The nanobody covered a surface of its target, a PqqD family protein from Rhodothermales, where a helix lay beside a short strand, with both hydrocarbon and charged side chains on display. All structures and binding effects described here were computed and would need experiments to confirm them.

Target sequence: MPTTLPPDTPLRRSDRAMHADVNGTAVMLDVEGGQYYGLNEVGTHIWGLLDAPATPAEIAADLPRHFAVEPAEAEAATWAFLADLLDRGMIEPA

Starting nanobody: QVQLQESGGGLVQPGGSLRLSCAASGSHVSYRPMGWYRQAPGKQRELVAAITAVGSTNYADSVKGRFTISRDNAKNTVYLQMNSLKPEDTAVYYCTAANGLLNIQYWGQGTQVTVSS

Folding the sequences together gives this model.
């Protein structure tokens, strides 16, 4: 099992994931597991980027363009977020 | 999945010191904000200290100057150095790891700290 995400592997939303917007942020539902996940503003932005396949590197590079965040913090947040989504089956390699 | 195990709690006299450790395992632990919460009997769990993946720290006012949080990403371990302990610091201390973008927080089982004469 890989311990890190490859930075150049495109990722896409899983068919198992559904979402709804609630006052500008997303709530995700794992259809099979019945679990709800709330995303904050940054998480909602990343989920939006995954409307089409995107790599972890592309996502991490995009965050400083839209949020007041240092690149190293954006990178760390991106990898932790994508790792949790992948572990839960909400995203998959494209 | 992230798993957290605290250690280092115990009984100590007022004015004494303890160092808590939190060994973490799981996916991308070094990228996660981590921290310590505590809960005294009959009280709500409260934040004590937090540290980001890049090392920035934040402390509750009640512990500033006495407690220091640090992390060793090579060992996937977070520490809480507690100095000048007071009876008010008596609580179960919990290690946490977070995903700040996805309202998910992982918790350890807790370690008891008792400050008493």
């Amino acid at each position: 099992m890989p311990t890190t995400l490859p930075p150049d592997t495109p990722l896409r939303r899983s068919d198992r994931a559904m979402h709804a917007d609630v006052n500008g942020t997303a709530v995700m539902l794992d259809v099979e597991g019945g679990q709800y996940y709330g995303l904050n503003e940054v998480g909602t932005h990343i989920w939006g980027l995954l409307d089409a396949p995107a790599t972890p590197a592309e996502i991490a590079a995009d965050l400083p363009r839209h949020f007041a965040v240092e690149p190293a913090e954006a990178e760390a947040a991106t990898w932790a977020f994508l790792a949790d989504l992948l572990d839960r089956g909400m995203i998959e390699p494209a | 999945q992230v798993q957290l195990q605290e250690s280092g709690g115990g009984l100590v006299q007022p004015g004494g010191s303890l160092r808590l450790s939190c060994a973490a395992s799981g996916s991308h632990v070094s990228y996660r904000p981590m921290g310590w919460y505590r809960q005294a009997p009959g009280k709500q769990r409260e934040l004590v200290a937090a540290i980001t993946a890049v090392g920035s720290t934040n402390y509750a006012d009640s512990v500033k100057g006495r407690f220091t949080i640090s992390r060793d990403n090579a060992k996937n371990t977070v520490y809480l150095q507690m100095n000048s302990l007071k009876p008010e610091d008596t609580a179960v201390y919990y290690c946490t790891a977070a995903n700040g973008l996805l309202n998910i927080q992982y918790w350890g089982q807790g370690t008891q700290v008792t400050v008493s004469s």

Residues are numbered sequentially along each chain, not by an antibody scheme. Every mutation was made in the binder, and each variant was compared with its parent sequence, the best design up to that point.

With Leu101Asn in place, the binder was predicted to bind far worse, and no reliable complex emerged. In CDR3, the leucine had rested against target Asn40, Val42, Gly43, Ala77 and Phe81. A polar amide probably suited this largely nonpolar pocket poorly.

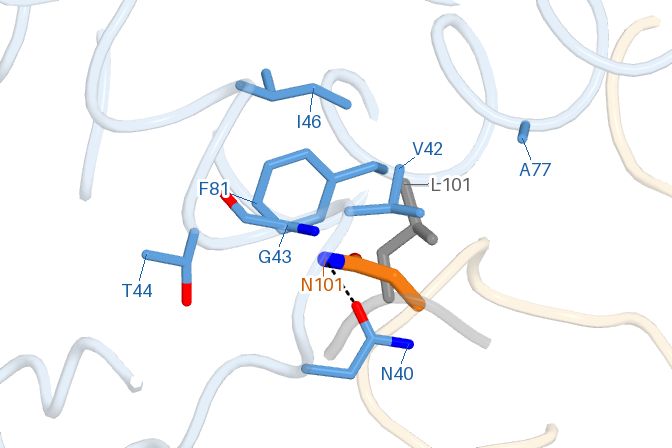
Leu101Asn is shown near target Asn40, Val42, Ala77 and Phe81, with the old side chain gray, the new one orange and target residues blue. Only one of the repeated predictions is pictured each time, with dashes for its possible hydrogen bonds; some don't hold up in repeat predictions, and the text doesn't count them.

For Tyr31Gln + Arg32Asp, in CDR1, the modelled interface was much weaker, with no dependable pose. The tyrosine had touched target Ala76 and Trp79, and the arginine had formed a salt bridge with Asp84. Losing a ring and bringing two acids together could each have hurt.

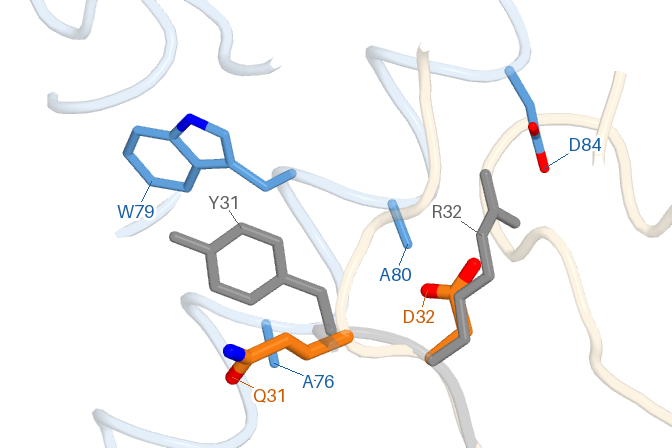
Tyr31Gln + Arg32Asp is overlaid on the parent's pose beside target Ala76, Trp79 and Asp84.

Set against the parent, Leu101Lys + Ile104Trp was a far weaker predicted binder and could not be placed with confidence. The lysine risked burying a charge in the leucine's pocket, while tryptophan added bulk where isoleucine had met target Tyr37 and Arg88.

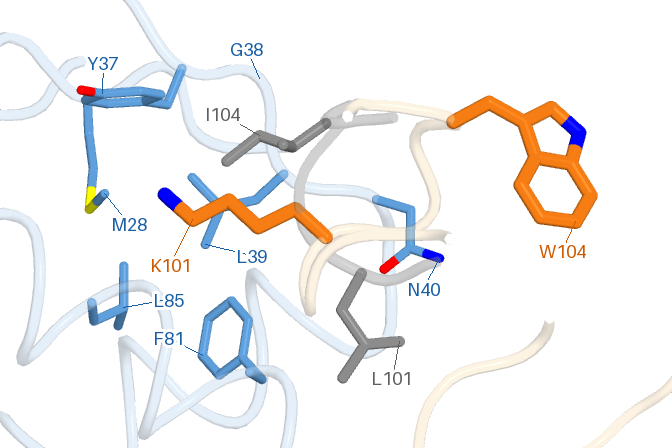
Leu101Lys + Ile104Trp is overlaid on the parent's pose near target Tyr37, Asn40 and Phe81.

Computed engagement by Asn99Arg + Tyr106Phe waned sharply, leaving the pose uncertain. Binder Asn99 had hydrogen-bonded to target Asp84 and the Ala80 backbone, and Tyr106 to Asp84 and Arg88. A much longer side chain and a missing hydroxyl may both have disturbed this network.

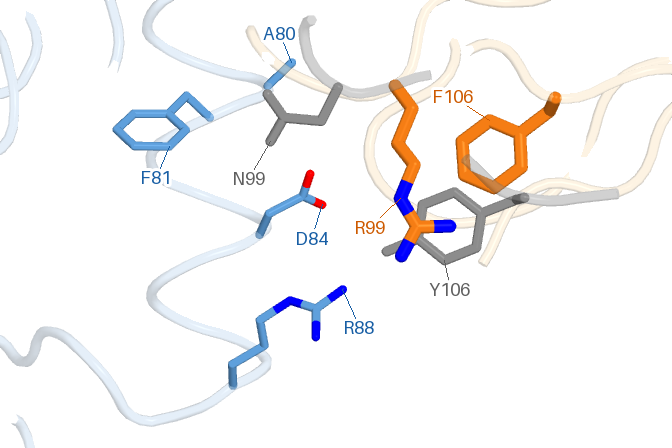
Asn99Arg + Tyr106Phe is shown with target Ala80, Asp84 and Arg88.

His28Asn + Gly100Pro moved predicted binding upward and became the parent sequence. The asparagine touched target Pro2, giving up histidine's contacts with Thr4, Leu5, Trp79 and Ala83. The proline kept a backbone hydrogen bond to target Asn40 and added packing on Ala77, while binder Tyr106 settled against Asp84. Proline may also have stiffened CDR3, though neither mutation was tested alone.

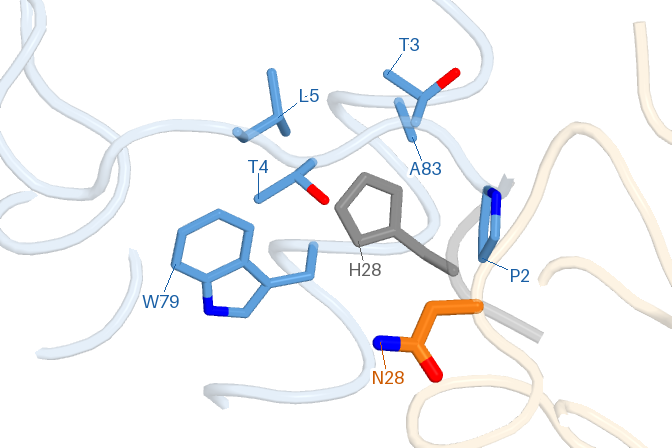
His28Asn is shown near target Pro2, Thr4, Leu5, Trp79 and Ala83.

With Tyr106Arg, the binder was expected to hold the target far less well, and no convincing pose was found. Tyrosine had bonded to both target Asp84 and Arg88. Arginine could complement the acid but would plausibly repel its positive neighbor.

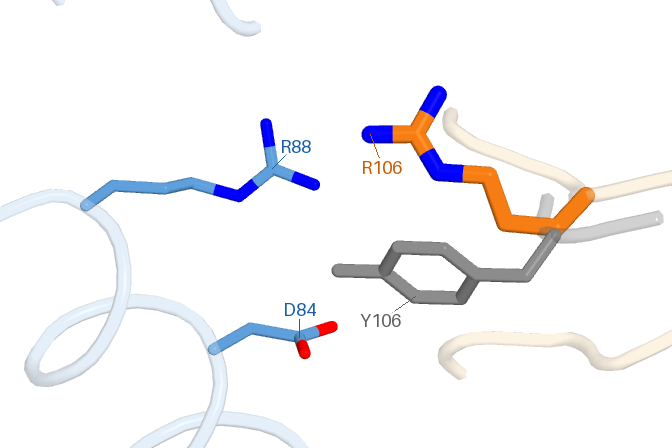
Tyr106Arg is shown beside target Asp84 and Arg88.

For Tyr106Val, the modelled interface was weaker, though less drastically so. Valine made no lasting contact with the target, apparently lacking the reach and hydroxyl with which tyrosine had met Asp84 and Arg88.

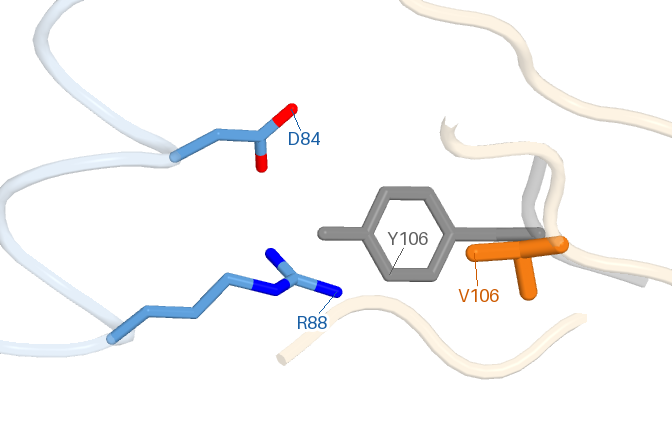
Tyr106Val is shown beside target Asp84 and Arg88.

Arg32Tyr + Ser56Arg was a stronger predicted binder than its parent and replaced it. The tyrosine exchanged the salt bridge to target Asp84 for a hydrogen bond and packed on Ala80 and Asp84. In CDR2, where serine had made no consistent contact, arginine paired with target Glu73. Binder Gln1, Pro100 and Leu102 also gained packing. The benefit could have come from either mutation or both.

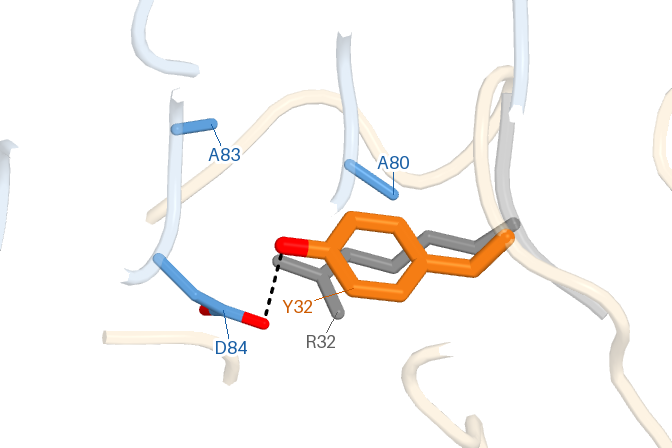
Arg32Tyr is shown against target Ala80, Ala83 and Asp84.

Predicted engagement by Asn28Leu + Leu101Ile fell steeply. The new leucine reached target Thr4 and Ala83, but the isoleucine lost packing on Asn40 and Gly43. Binder Gln1 also let go of Asp87 and Arg88, and Pro100 of Ala77. Branching near the backbone may have fitted the pocket poorly, although the pairing left the cause open.

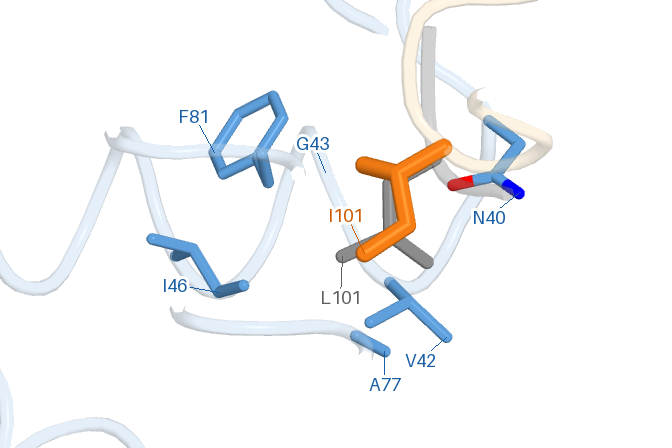
Leu101Ile is shown among target Asn40, Val42, Gly43, Ala77 and Phe81.

Leu101Tyr + Asn103Gln sent computed binding far downward. The tyrosine reached further, to target Ile46, Leu63 and Thr78. The glutamine kept the backbone pairing with target Gly38 but lost asparagine's additional bond to it and the contact with Tyr37. Binder Tyr31 and Pro100 lost packing too, so the larger ring may have displaced its neighbors.

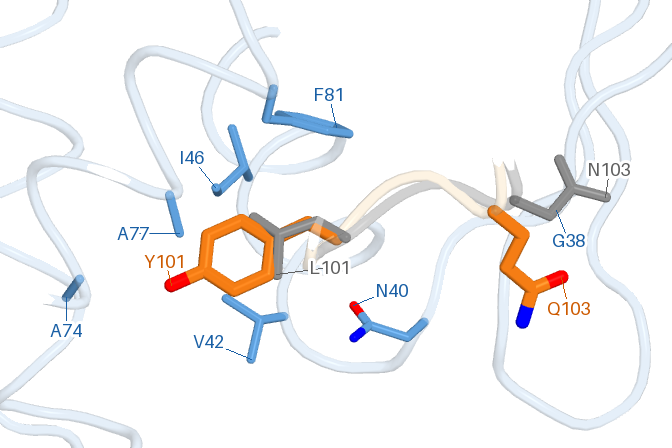
Leu101Tyr + Asn103Gln is shown with target Gly38, Asn40, Ile46 and Phe81.

With Tyr32Val, the binder was predicted to bind much worse and had no trustworthy pose. Valine presumably could replace neither the ring's packing on target Ala80 and Asp84 nor its hydrogen bond to the acid.

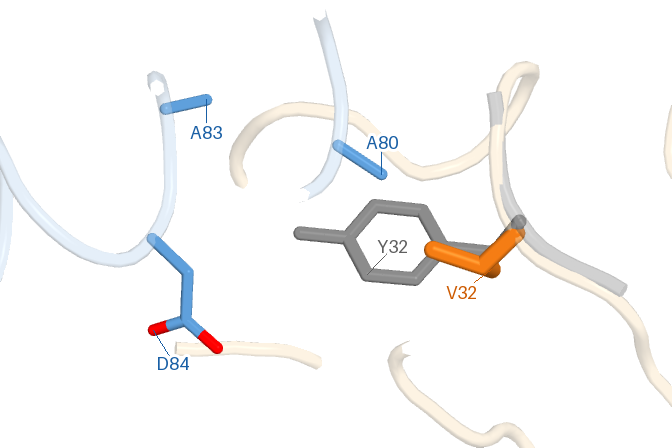
Tyr32Val is shown near target Ala80, Ala83 and Asp84.

For Ser27Pro + Leu102His, the computed interface was far weaker and its geometry unresolved. The serine had only grazed the target, whereas the leucine had nestled against target Leu39, Phe81 and Leu85. Polar histidine seemed ill suited to that patch, but proline could also have distorted CDR1.

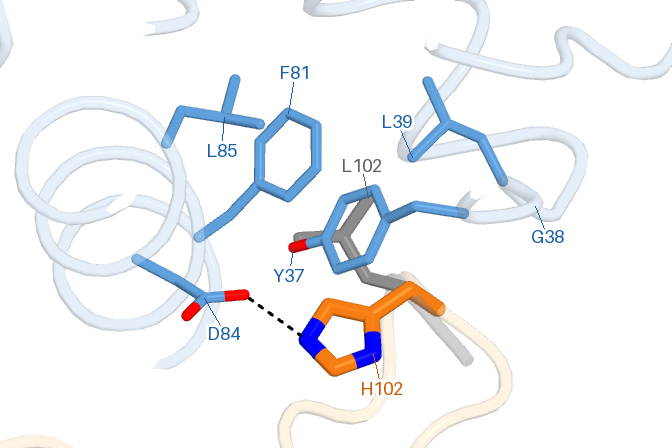
Leu102His is shown near target Leu39, Phe81 and Leu85.

Compared with the parent, Tyr31Trp was a stronger predicted binder and was carried forward. The indole kept contact with target Trp79 and Ala80 and traded Ala76 for Ala83. Its broader face probably covered this nonpolar stretch of helix better, since alanines leave room for a flat ring.

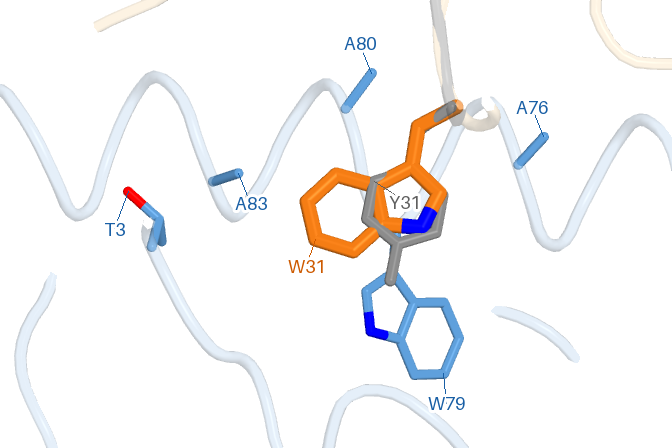
Tyr31Trp is shown with target Ala76, Trp79, Ala80 and Ala83.

Modelled engagement by Ser30Tyr declined greatly. The serine had brushed target Ala76, whereas the tyrosine lay on Met1 and Pro2. Binder Asn28 gained bonds to target Asp84 and Asp87, but Gln1 and Tyr106 lost theirs to those acids, and Trp31 left Ala83. Accommodating the ring may have shifted CDR1 at the expense of better contacts.

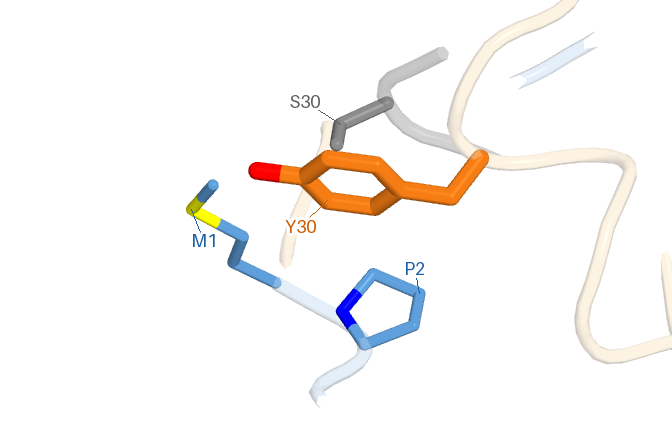
Ser30Tyr is shown beside target Met1 and Pro2.

Gly26Val + Pro100Ser pushed predicted binding strongly downward. Position 26 remained marginal to the interface. The serine retained the backbone bond to target Asn40 but lost proline's packing on Ala77 and Ala80, and binder Asn103 lost its backbone pairing with Gly38. A looser CDR3 was one possible cause, though the valine could have contributed.

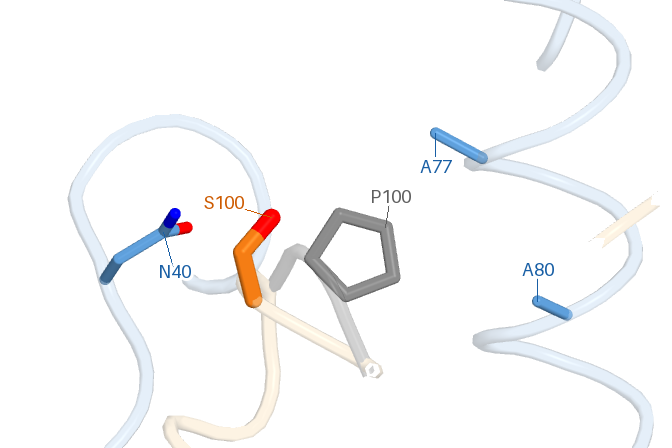
Pro100Ser is shown near target Asn40, Ala77 and Ala80.

With Asn99Ser, the binder was expected to bind far worse. Serine still bonded to target Asp84 but no longer to the Ala80 backbone, and binder Pro100 and Leu101 lost some packing. The asparagine's two-point attachment had probably helped seat the loop.

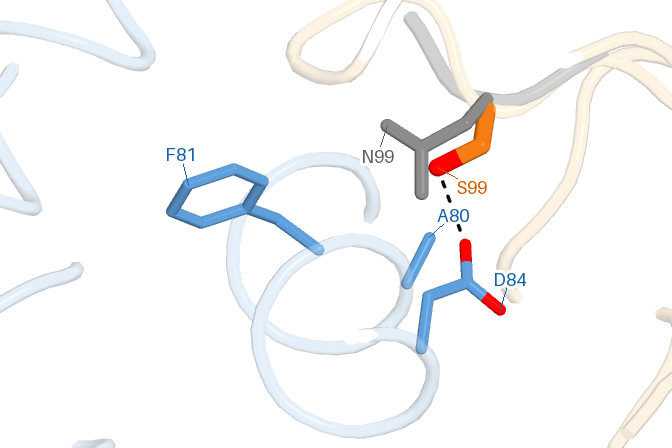
Asn99Ser is shown with target Ala80, Phe81 and Asp84.

The best design carried His28Asn + Tyr31Trp + Arg32Tyr + Ser56Arg + Gly100Pro. It was predicted to bind far better than the starting nanobody, through a confidently modelled interface.

Final nanobody: QVQLQESGGGLVQPGGSLRLSCAASGSNVSWYPMGWYRQAPGKQRELVAAITAVGRTNYADSVKGRFTISRDNAKNTVYLQMNSLKPEDTAVYYCTAANPLLNIQYWGQGTQVTVSS

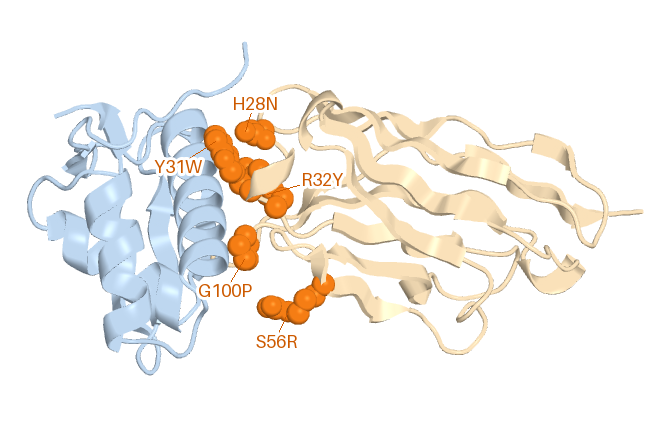
The final complex is shown with the target pale blue, the binder pale orange and side chains that differ from the start as orange spheres.

The predictions favored a CDR3 whose backbone paired with target Gly38 and Asn40, with leucines at binder positions 101 and 102 on the nonpolar surface around target Phe81. They favored binder Asn99, Tyr32 and Tyr106 as neutral hydrogen-bonding partners for target Asp84, and tryptophan at position 31 against the helix. Binder Pro100 and Arg56, the latter ultimately paired with target Glu70 and Glu73, also belonged to the preferred design, though each arrived with another mutation.

The predictions disfavored a polar amide at binder position 101, shorter side chains at 32, 99 and 106, a positive charge at 106 and a bulky ring at 30. Evidence against other replacements for the two leucines came only from paired mutations. New contacts, particularly with the target's N-terminal tail, did not improve modelled binding when established ones along the helix were lost.